Client: The target is a MYND-type domain-containing protein from Agaricomycetes: MNTDFIVNPDAGFANATMTGSSLHNQGYAFEAHGDFAKAEAAYLRAIDVKERGFGPGNTSTAVSQNALGELYIKMDKLSEAEEMLLRALKIRNEIGPQFDAAVTRENLGHLYEKQGDLLKAKDIRLQGASKGAMACGNFYCPKQCPKQIFKRTDLQNCGRCRAVFYCCKPCQAADWKARHKKFCKPKDELKKDATVPEKGK

The starting minibinder is: MRKRYARKRLLLPSGDVLEIYLVPYIGYRGKPVVDVSARLKLKNKKKPKKEIKKLIKEVKKEMKKLVKEVVDGDPSDVTEFIKIE

Computed backbone of the complex, before any changes:
Amino acid sequence: MNTDFIVNPDAGFANATMTGSSLHNQGYAFEAHGDFAKAEAAYLRAIDVKERGFGPGNTSTAVSQNALGELYIKMDKLSEAEEMLLRALKIRNEIGPQFDAAVTRENLGHLYEKQGDLLKAKDIRLQGASKGAMACGNFYCPKQCPKQIFKRTDLQNCGRCRAVFYCCKPCQAADWKARHKKFCKPKDELKKDATVPEKGK
Amino acid sequence: MRKRYARKRLLLPSGDVLEIYLVPYIGYRGKPVVDVSARLKLKNKKKPKKEIKKLIKEVKKEMKKLVKEVVDGDPSDVTEFIKIE
């Protein structure tokens, strides 16, 4: 049967599925071309369409919220990033999938590192430990995929700050070179910062 | 791998109506994934939770079947959403 001509009385659901995913893909394309303003607008529109059609608290919306949160990190809009990522994490914690929740926790970890709060970055990542759902700190980890979820015991943390977790030394080295060296502090300095903040260097 | 959208409407043996939408999208780290959304319209809105769980398993089976019919090869990721009305 050709279903393309069936008029759905609930146009919101059909619109959420078809148009919502198309807007998300447009957001990704704009982001890949460096047009962050258009990417942001497309992702926001995708979220709105999906929430109107599916209702609040659905996994399809969480996909777009997580992507927008990642974009906001790139744009250094850290407050906006945290809002989107926490909204996505709430959904993913409640209805999954566990892999996606681990990815969102890792995004929050990255965000808190950029804010200089490595203890908070460690804490959000470790929320997945009791669930057996953690992510490798290397964003491009070749082993990280939806069908494979890292447990805490599969990961080793950075010996210097202990706030980022990696599946292997090559992933740690890659993340160090690409990102983590900018934010890493010795673990003793994190404890001192948490209890008695000191003036800058 | 070719990515296509699809829409399918089924009347289940239980009398419930199932609508499935399949839309390709770009997932985490730019990986191609399939967004599979289903709407299950219950004939009896007061169905027991055990019966609803059984229907959800059947709905997921139909969603996987549609993915195999429409998408060449097996996608590495599938994002699923099921709305029950």
């Amino acid at each position: 049967m050709n279903t393309d001509f069936i008029v759905n009385p609930d146009a919101g659901f059909a619109n959420a599925t078809m148009t919502g995913s198309s807007l998300h893909n447009q957001g990704y394309a704009f982001e890949a071309h460096g047009d962050f303003a258009k990417a942001e607008a497309a992702y926001l529109r995708a979220i709105d369409v999906k929430e109107r059609g599916f209702g609040p608290g659905n996994t399809s919306t969480a996909v777009s919220q997580n992507a927008l949160g990642e974009l906001y990190i790139k744009m250094d809009k850290l407050s906006e990033a945290e809002e989107m990522l926490l909204r996505a994490l709430k959904i993913r914690n409640e209805i999954g999938p566990q892999f996606d929740a681990a990815v969102t926790r890792e995004n929050l970890g990255h965000l808190y590192e950029k804010q200089g709060d490595l203890l908070k970055a460690k804490d959000i990542r470790l929320q997945g430990a009791s669930k057996g759902a953690m992510a490798c700190g290397n964003f491009y980890c070749p082993k990280q995929c939806p069908k494979q979820i890292f447990k805490r015991t599969d990961l080793q943390n950075c010996g210097r700050c202990r706030a980022v977790f990696y599946c292997c030394k090559p992933c740690q080295a890659a993340d160090w070179k690409a990102r983590h060296k900018k934010f890493c502090k010795p673990k003793d300095e994190l404890k001192k910062d948490a209890t008695v903040p000191e003036k800058g260097k | 791998m070719r990515k296509r959208y699809a829409r399918k409407r089924l009347l289940l043996p239980s009398g419930d109506v199932l609508e499935i939408y399949l839309v390709p999208y770009i997932g985490y780290r730019g990986k191609p994934v399939v967004d599979v959304s289903a709407r299950l319209k219950l004939k009896n809105k007061k169905k027991p939770k055990k019966e609803i769980k059984k229907l959800i398993k059947e709905v997921k089976k139909e969603m996987k079947k549609l993915v195999k019919e429409v998408v060449d090869g097996d996608p590495s990721d599938v994002t699923e959403f099921i709305k029950i009305e």

Consultant: Every structure and outcome here is a prediction, with no binding measurements behind it.

Client: The first step is R7K with R29K. Binder R7 grazes target T3, while R29 lies against target F139 and Y140 and hydrogen-bonds to the F139 and C141 backbone. Does the pair help, hurt or neither?

Consultant: It hurts, by prediction, and no reliable binding position emerges. Lysine keeps the charge but probably cannot reproduce arginine's spread of hydrogen bonds, though R7K may contribute.

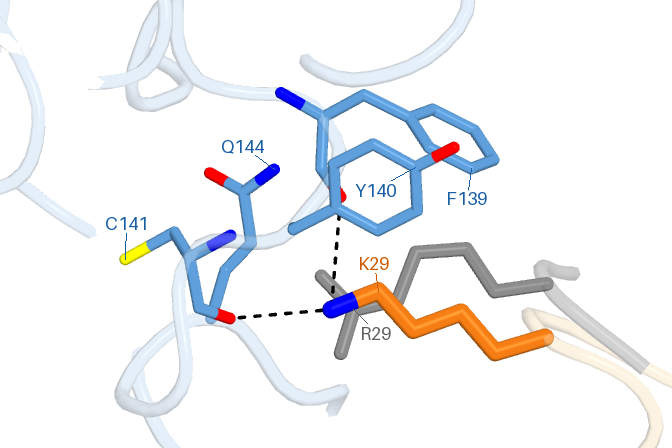
Binder R29K near target F139, Y140 and C141, with the old side chain gray, the new one orange and target residues blue. Each close-up shows one of several predicted models, with close polar atoms joined by dashes; the text counts only contacts that most of the models share.

Client: Next, R29K comes with R9H and S37N. Binder R9 brushes target T3 and I6, and S37 rests on target T17 and F54. Does predicted affinity drop?

Consultant: Yes, and placement is again uncertain. R29K is the common suspect, but remains unisolated. The starting design stays the baseline.

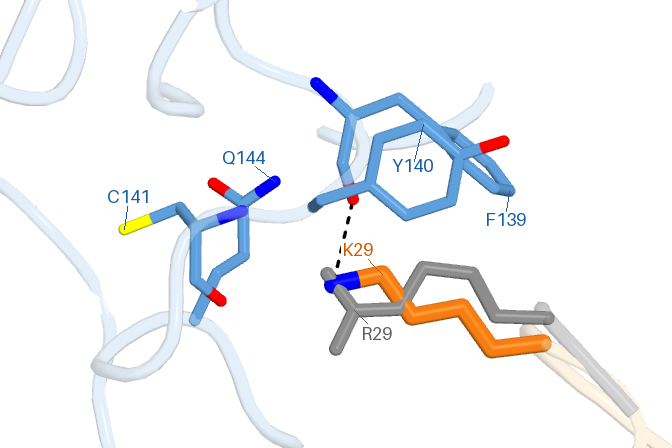
Binder R29K beside target F139, Y140, C141 and Q144.

Client: Would V23A with Y25F tighten or loosen the grip? In the binder's second strand, V23 touches target T17, M18 and S21, and Y25 touches target H24 and V63.

Consultant: Tighten it, in the model, so this becomes the baseline. The binder shifts, its A23 keeping T17 and M18, and its F25 keeping both partners. A smaller side chain and one less hydroxyl may let the strand settle against the target's helices.

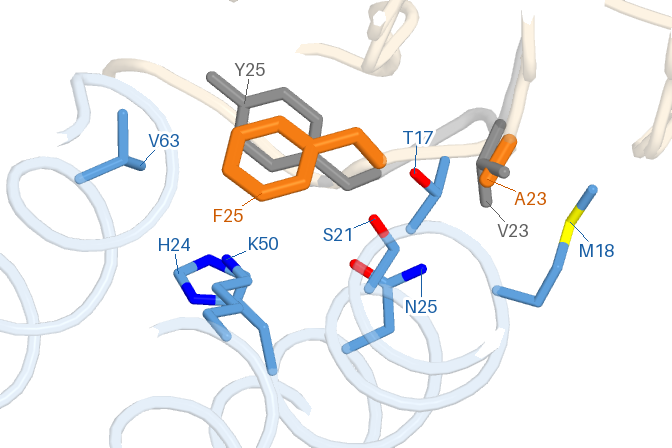
Binder V23A and Y25F among target T17, M18, S21, H24 and V63.

Client: How do you rate Y21A with S76D? Binder Y21 covers target F13, A14, T17 and M18, and loop residue S76 skims target K147.

Consultant: They are predicted to hurt. Binder D76 forms a salt bridge with K147, but A21 reaches only F13 and T17. Losing the ring's cover over A14 and M18 plausibly outweighs the charge pairing.

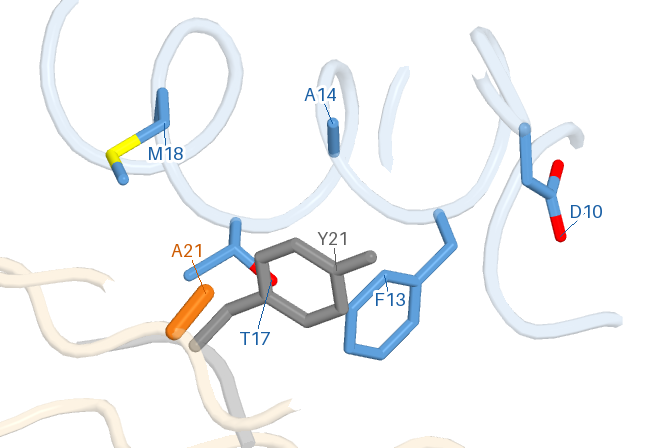
Binder Y21A facing target F13, A14, T17 and M18.

Client: Do Y5Q, R7E and K83E reduce affinity? Binder Y5 leans on target M18, R7 grazes target F5 and M18, and K83 lies against target F13.

Consultant: No, predicted affinity rises, and all three are carried forward. The binder repositions: its Q5 still touches M18 and adds a hydrogen bond to that backbone, E7 has no stable partner, and E83 keeps F13. The new bond may help, though contacts disappear elsewhere, including binder Y21's with F13.

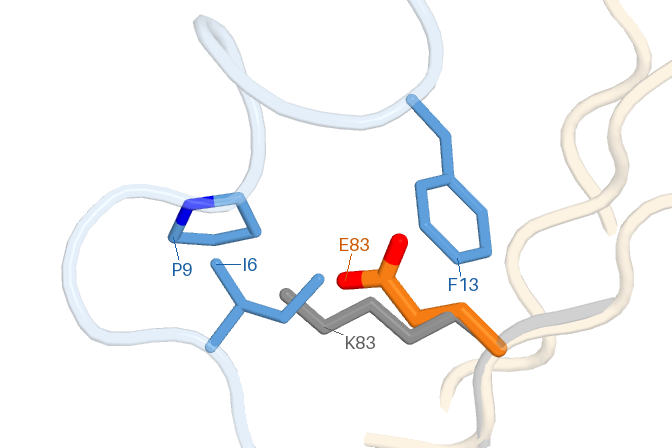
Binder K83E near target I6, P9 and F13, with the old binder overlaid on the new pose.

Client: Would E83L with I84H tighten or loosen things? In the fourth strand, binder E83 touches target F13, while I84 has no regular partner.

Consultant: The prediction is a much looser grip. The binder moves, its H84 meets target F54, and its L83 leaves F13. Binder F81 loses both F13 and F54, so disruption of that aromatic cluster is a likely cause.

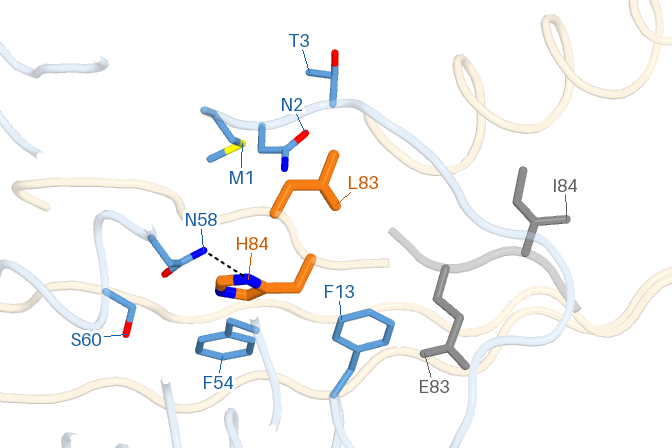
Binder E83L and I84H with target F13, F54, N58 and S60, the old binder overlaid on the new pose.

Client: Rate Y21R, L22M and A23R. Binder Y21 contacts target A14 and M18, A23 contacts target T17 and M18, and L22 just reaches those last two.

Consultant: They hurt badly in the prediction, leaving no credible docked arrangement. Long, charged arginines probably fit poorly on this close, largely nonpolar surface.

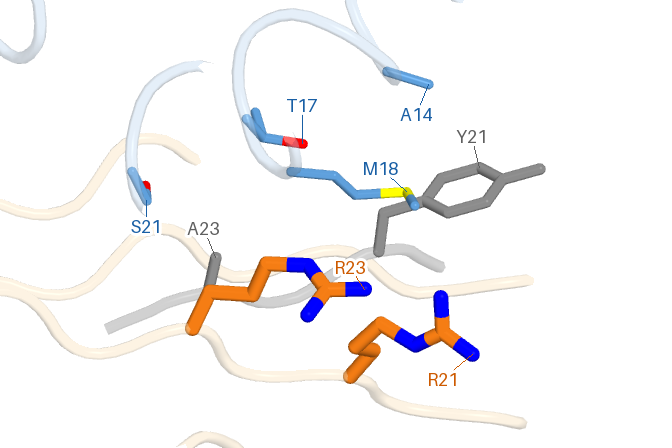
Binder Y21R and A23R by target A14, T17, M18 and S21.

Client: Do P24I, S76M and I84V lower affinity? Binder P24 has a backbone hydrogen bond to target N25, while S76 and I84 have no lasting contacts.

Consultant: No, they raise computed affinity and enter the baseline. Binder I24 keeps the bond, M76 nestles against target F99 and P146, and V84 meets target F5. The added hydrophobic contact could explain it, as could isoleucine suiting a strand better than proline.

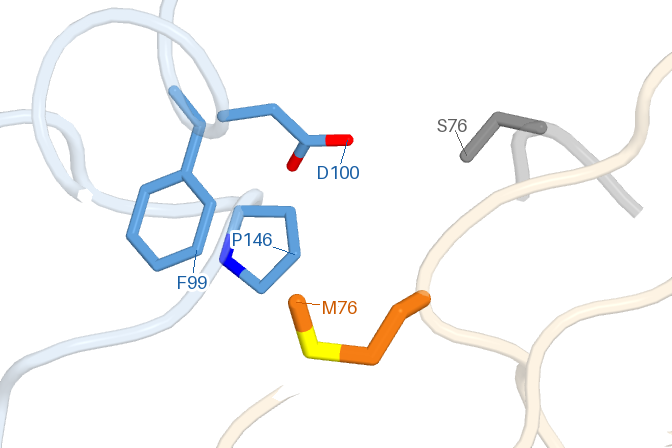
Binder S76M near target F99, D100 and P146, with the old binder overlaid on the new pose.

Client: Would D74E, E80Y and F81Y tighten or loosen the grip? Binder D74 forms a salt bridge with target K147, E80 has no consistent partner, and F81 touches target F13, F54, N58 and S60.

Consultant: Neither, by prediction, so the baseline stands. Binder E74 loses the bridge, Y80 gains target T3 and a backbone bond with target D4, and Y81 keeps F13 and F54. Gains and losses may cancel.

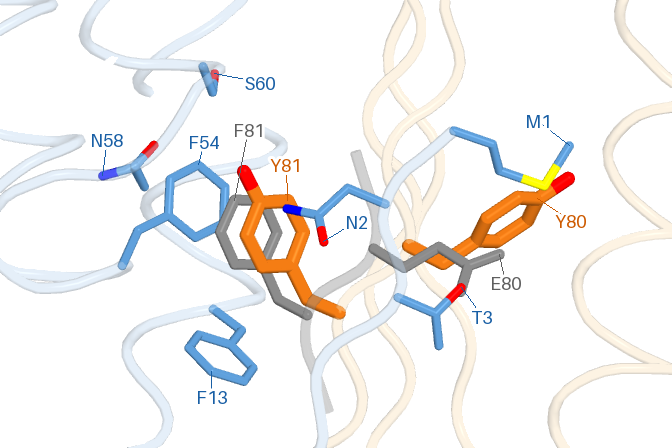
Binder E80Y and F81Y around target T3, F13, F54, N58 and S60.

Client: How about R4A, V33A and F81L? Binder R4 grazes target N25, V33 grazes target V63, and F81 sits as before.

Consultant: They are expected to hurt. Neither alanine holds a contact, and binder L81 keeps F13 and F54 but not N58 or S60. The binder shifts, and its D74 loses target K147. Smaller side chains may support the interface less well.

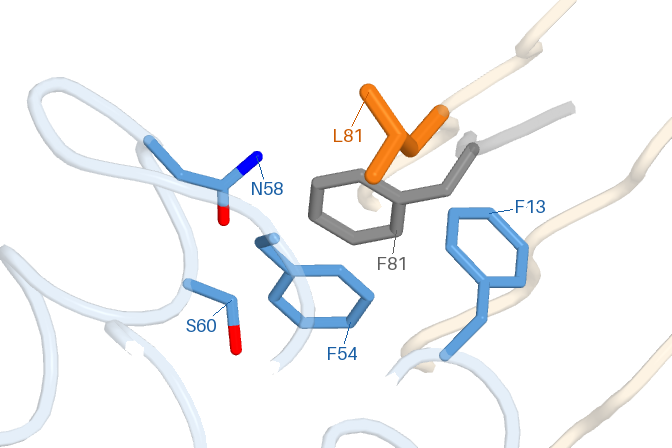
Binder F81L beside target F13, F54, N58 and S60.

Client: Does I26P with F81Y reduce affinity? Binder I26 touches target Y28, and its backbone hydrogen-bonds to target H24 and N25. F81 still lies against target F13 and F54.

Consultant: Yes, predicted affinity falls sharply, with no dependable placement. F81Y appeared tolerated earlier, which points toward proline: it lacks a backbone NH and can distort a strand.

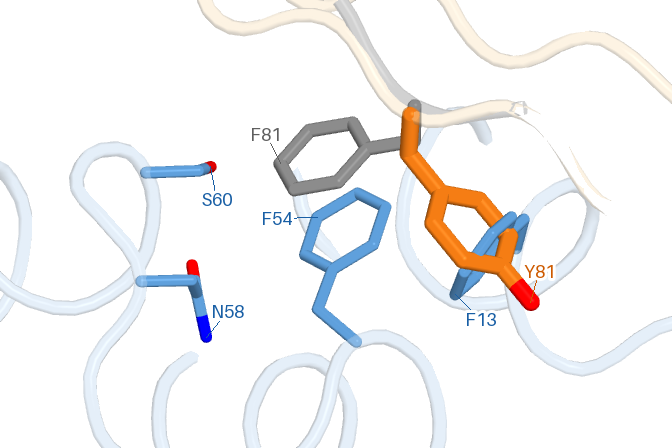
Binder F81Y near target F13, F54, N58 and S60, with the variant overlaid on the baseline's pose.

Client: Would I26M with D77H tighten or loosen it? Binder I26 has those same contacts, and D77 sits near target D100.

Consultant: Tighten it, in the model, and both are kept. Binder M26 preserves the backbone bonds and the contact with target Y28. Binder H77 touches target P97 and hydrogen-bonds to D100, while the binder's own Y28 gains a bond to the target's F139 backbone. Replacing repulsion between aspartates with a hydrogen bond is a plausible reason.

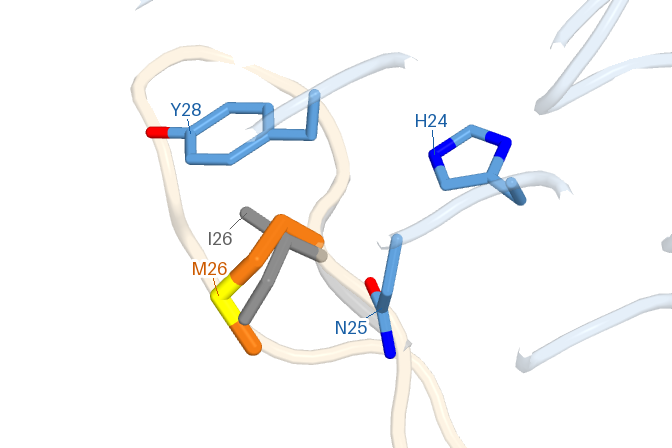
Binder I26M alongside target H24, N25 and Y28.

Client: Rate R29K, R39I and H77L. Binder R29 holds the target's F139 to C141 loop, R39 touches target A11, and H77 engages target P97 and D100.

Consultant: The prediction says they hurt. Binder K29 retains only F139, I39 skims target A14, and L77 keeps P97 but cannot bond to D100. Lost hydrogen bonds probably matter, consistent with the earlier R29K results.

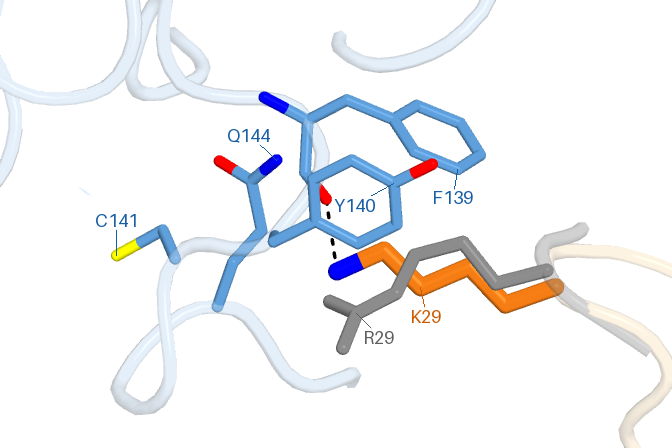
Binder R29K against target F139, Y140, C141 and Q144.

Client: Do A23M, R39V and I82E reduce affinity? Binder A23 touches target T17, R39 touches target A11, and I82 brushes target I6 and F13.

Consultant: Yes, computed affinity drops. Binder M23 spreads across target T17, M18, S21 and S22, V39 loses contact, and E82 only grazes F13. Binder Q5 also loses its hydrogen bonds to M18 and S21, so methionine may be crowding it out.

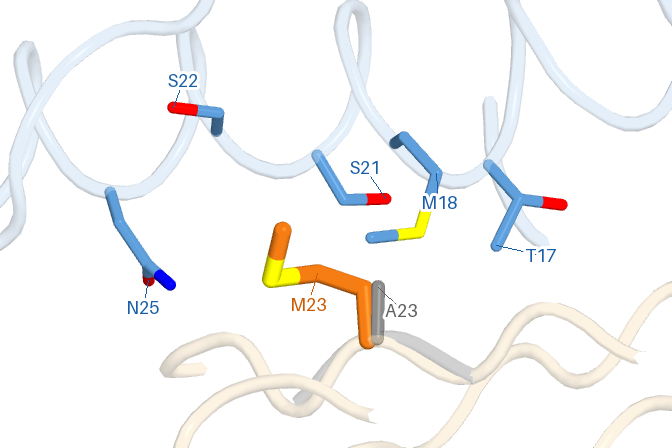
Binder A23M among target T17, M18, S21 and S22.

Client: Would Q5W with D35E tighten or loosen the grip? Binder Q5 hydrogen-bonds to target S21 and the M18 backbone, and D35 to target S60.

Consultant: Loosen it, by prediction. Binder W5 touches M18 but makes neither bond. Binder E35 keeps S60 and adds target T17 and F54, while binder T79 loses its bond to target T59. Extra bulk seems a poor exchange for those polar contacts.

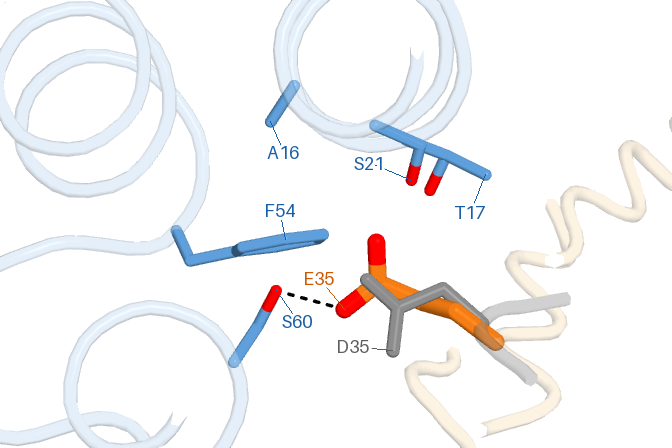
Binder D35E near target T17, S21, F54 and S60.

Client: Which design is best overall?

Consultant: The baseline reached with I26M and D77H, which also carries Y5Q, R7E, V23A, P24I, Y25F, S76M, K83E and I84V. It is predicted to bind far better than the start: MRKRQAEKRLLLPSGDVLEIYLAIFMGYRGKPVVDVSARLKLKNKKKPKKEIKKLIKEVKKEMKKLVKEVVDGDPMHVTEFIEVE

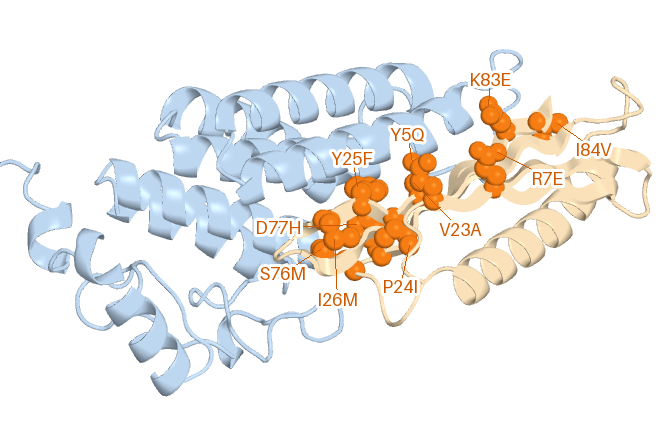
The whole final complex, with the target pale blue, the binder pale orange and side chains that differ from the start as orange spheres.

Client: What does this target want from a binder?

Consultant: The predictions favor a strand lying close to the target's helices, with aromatic side chains at binder positions 21 and 25, a small one at 23, and backbone bonds from 24 and 26 to target H24 and N25. Around it, they favor binder R29 and Y28 on the target's F139 loop, an aromatic at 81 against target F13 and F54, and hydrophobic residues at 76 and 84 for target F99, P146 and F5. Binder Q5, D35 and H77 supply hydrogen bonds to target M18, S60 and D100, respectively.

Because substitutions come in groups, individual preferences remain inferences. The predictions argue against proline at binder position 26, lysine at 29, bulk at 23, alanine or arginine at 21, and a negative charge beside target D100.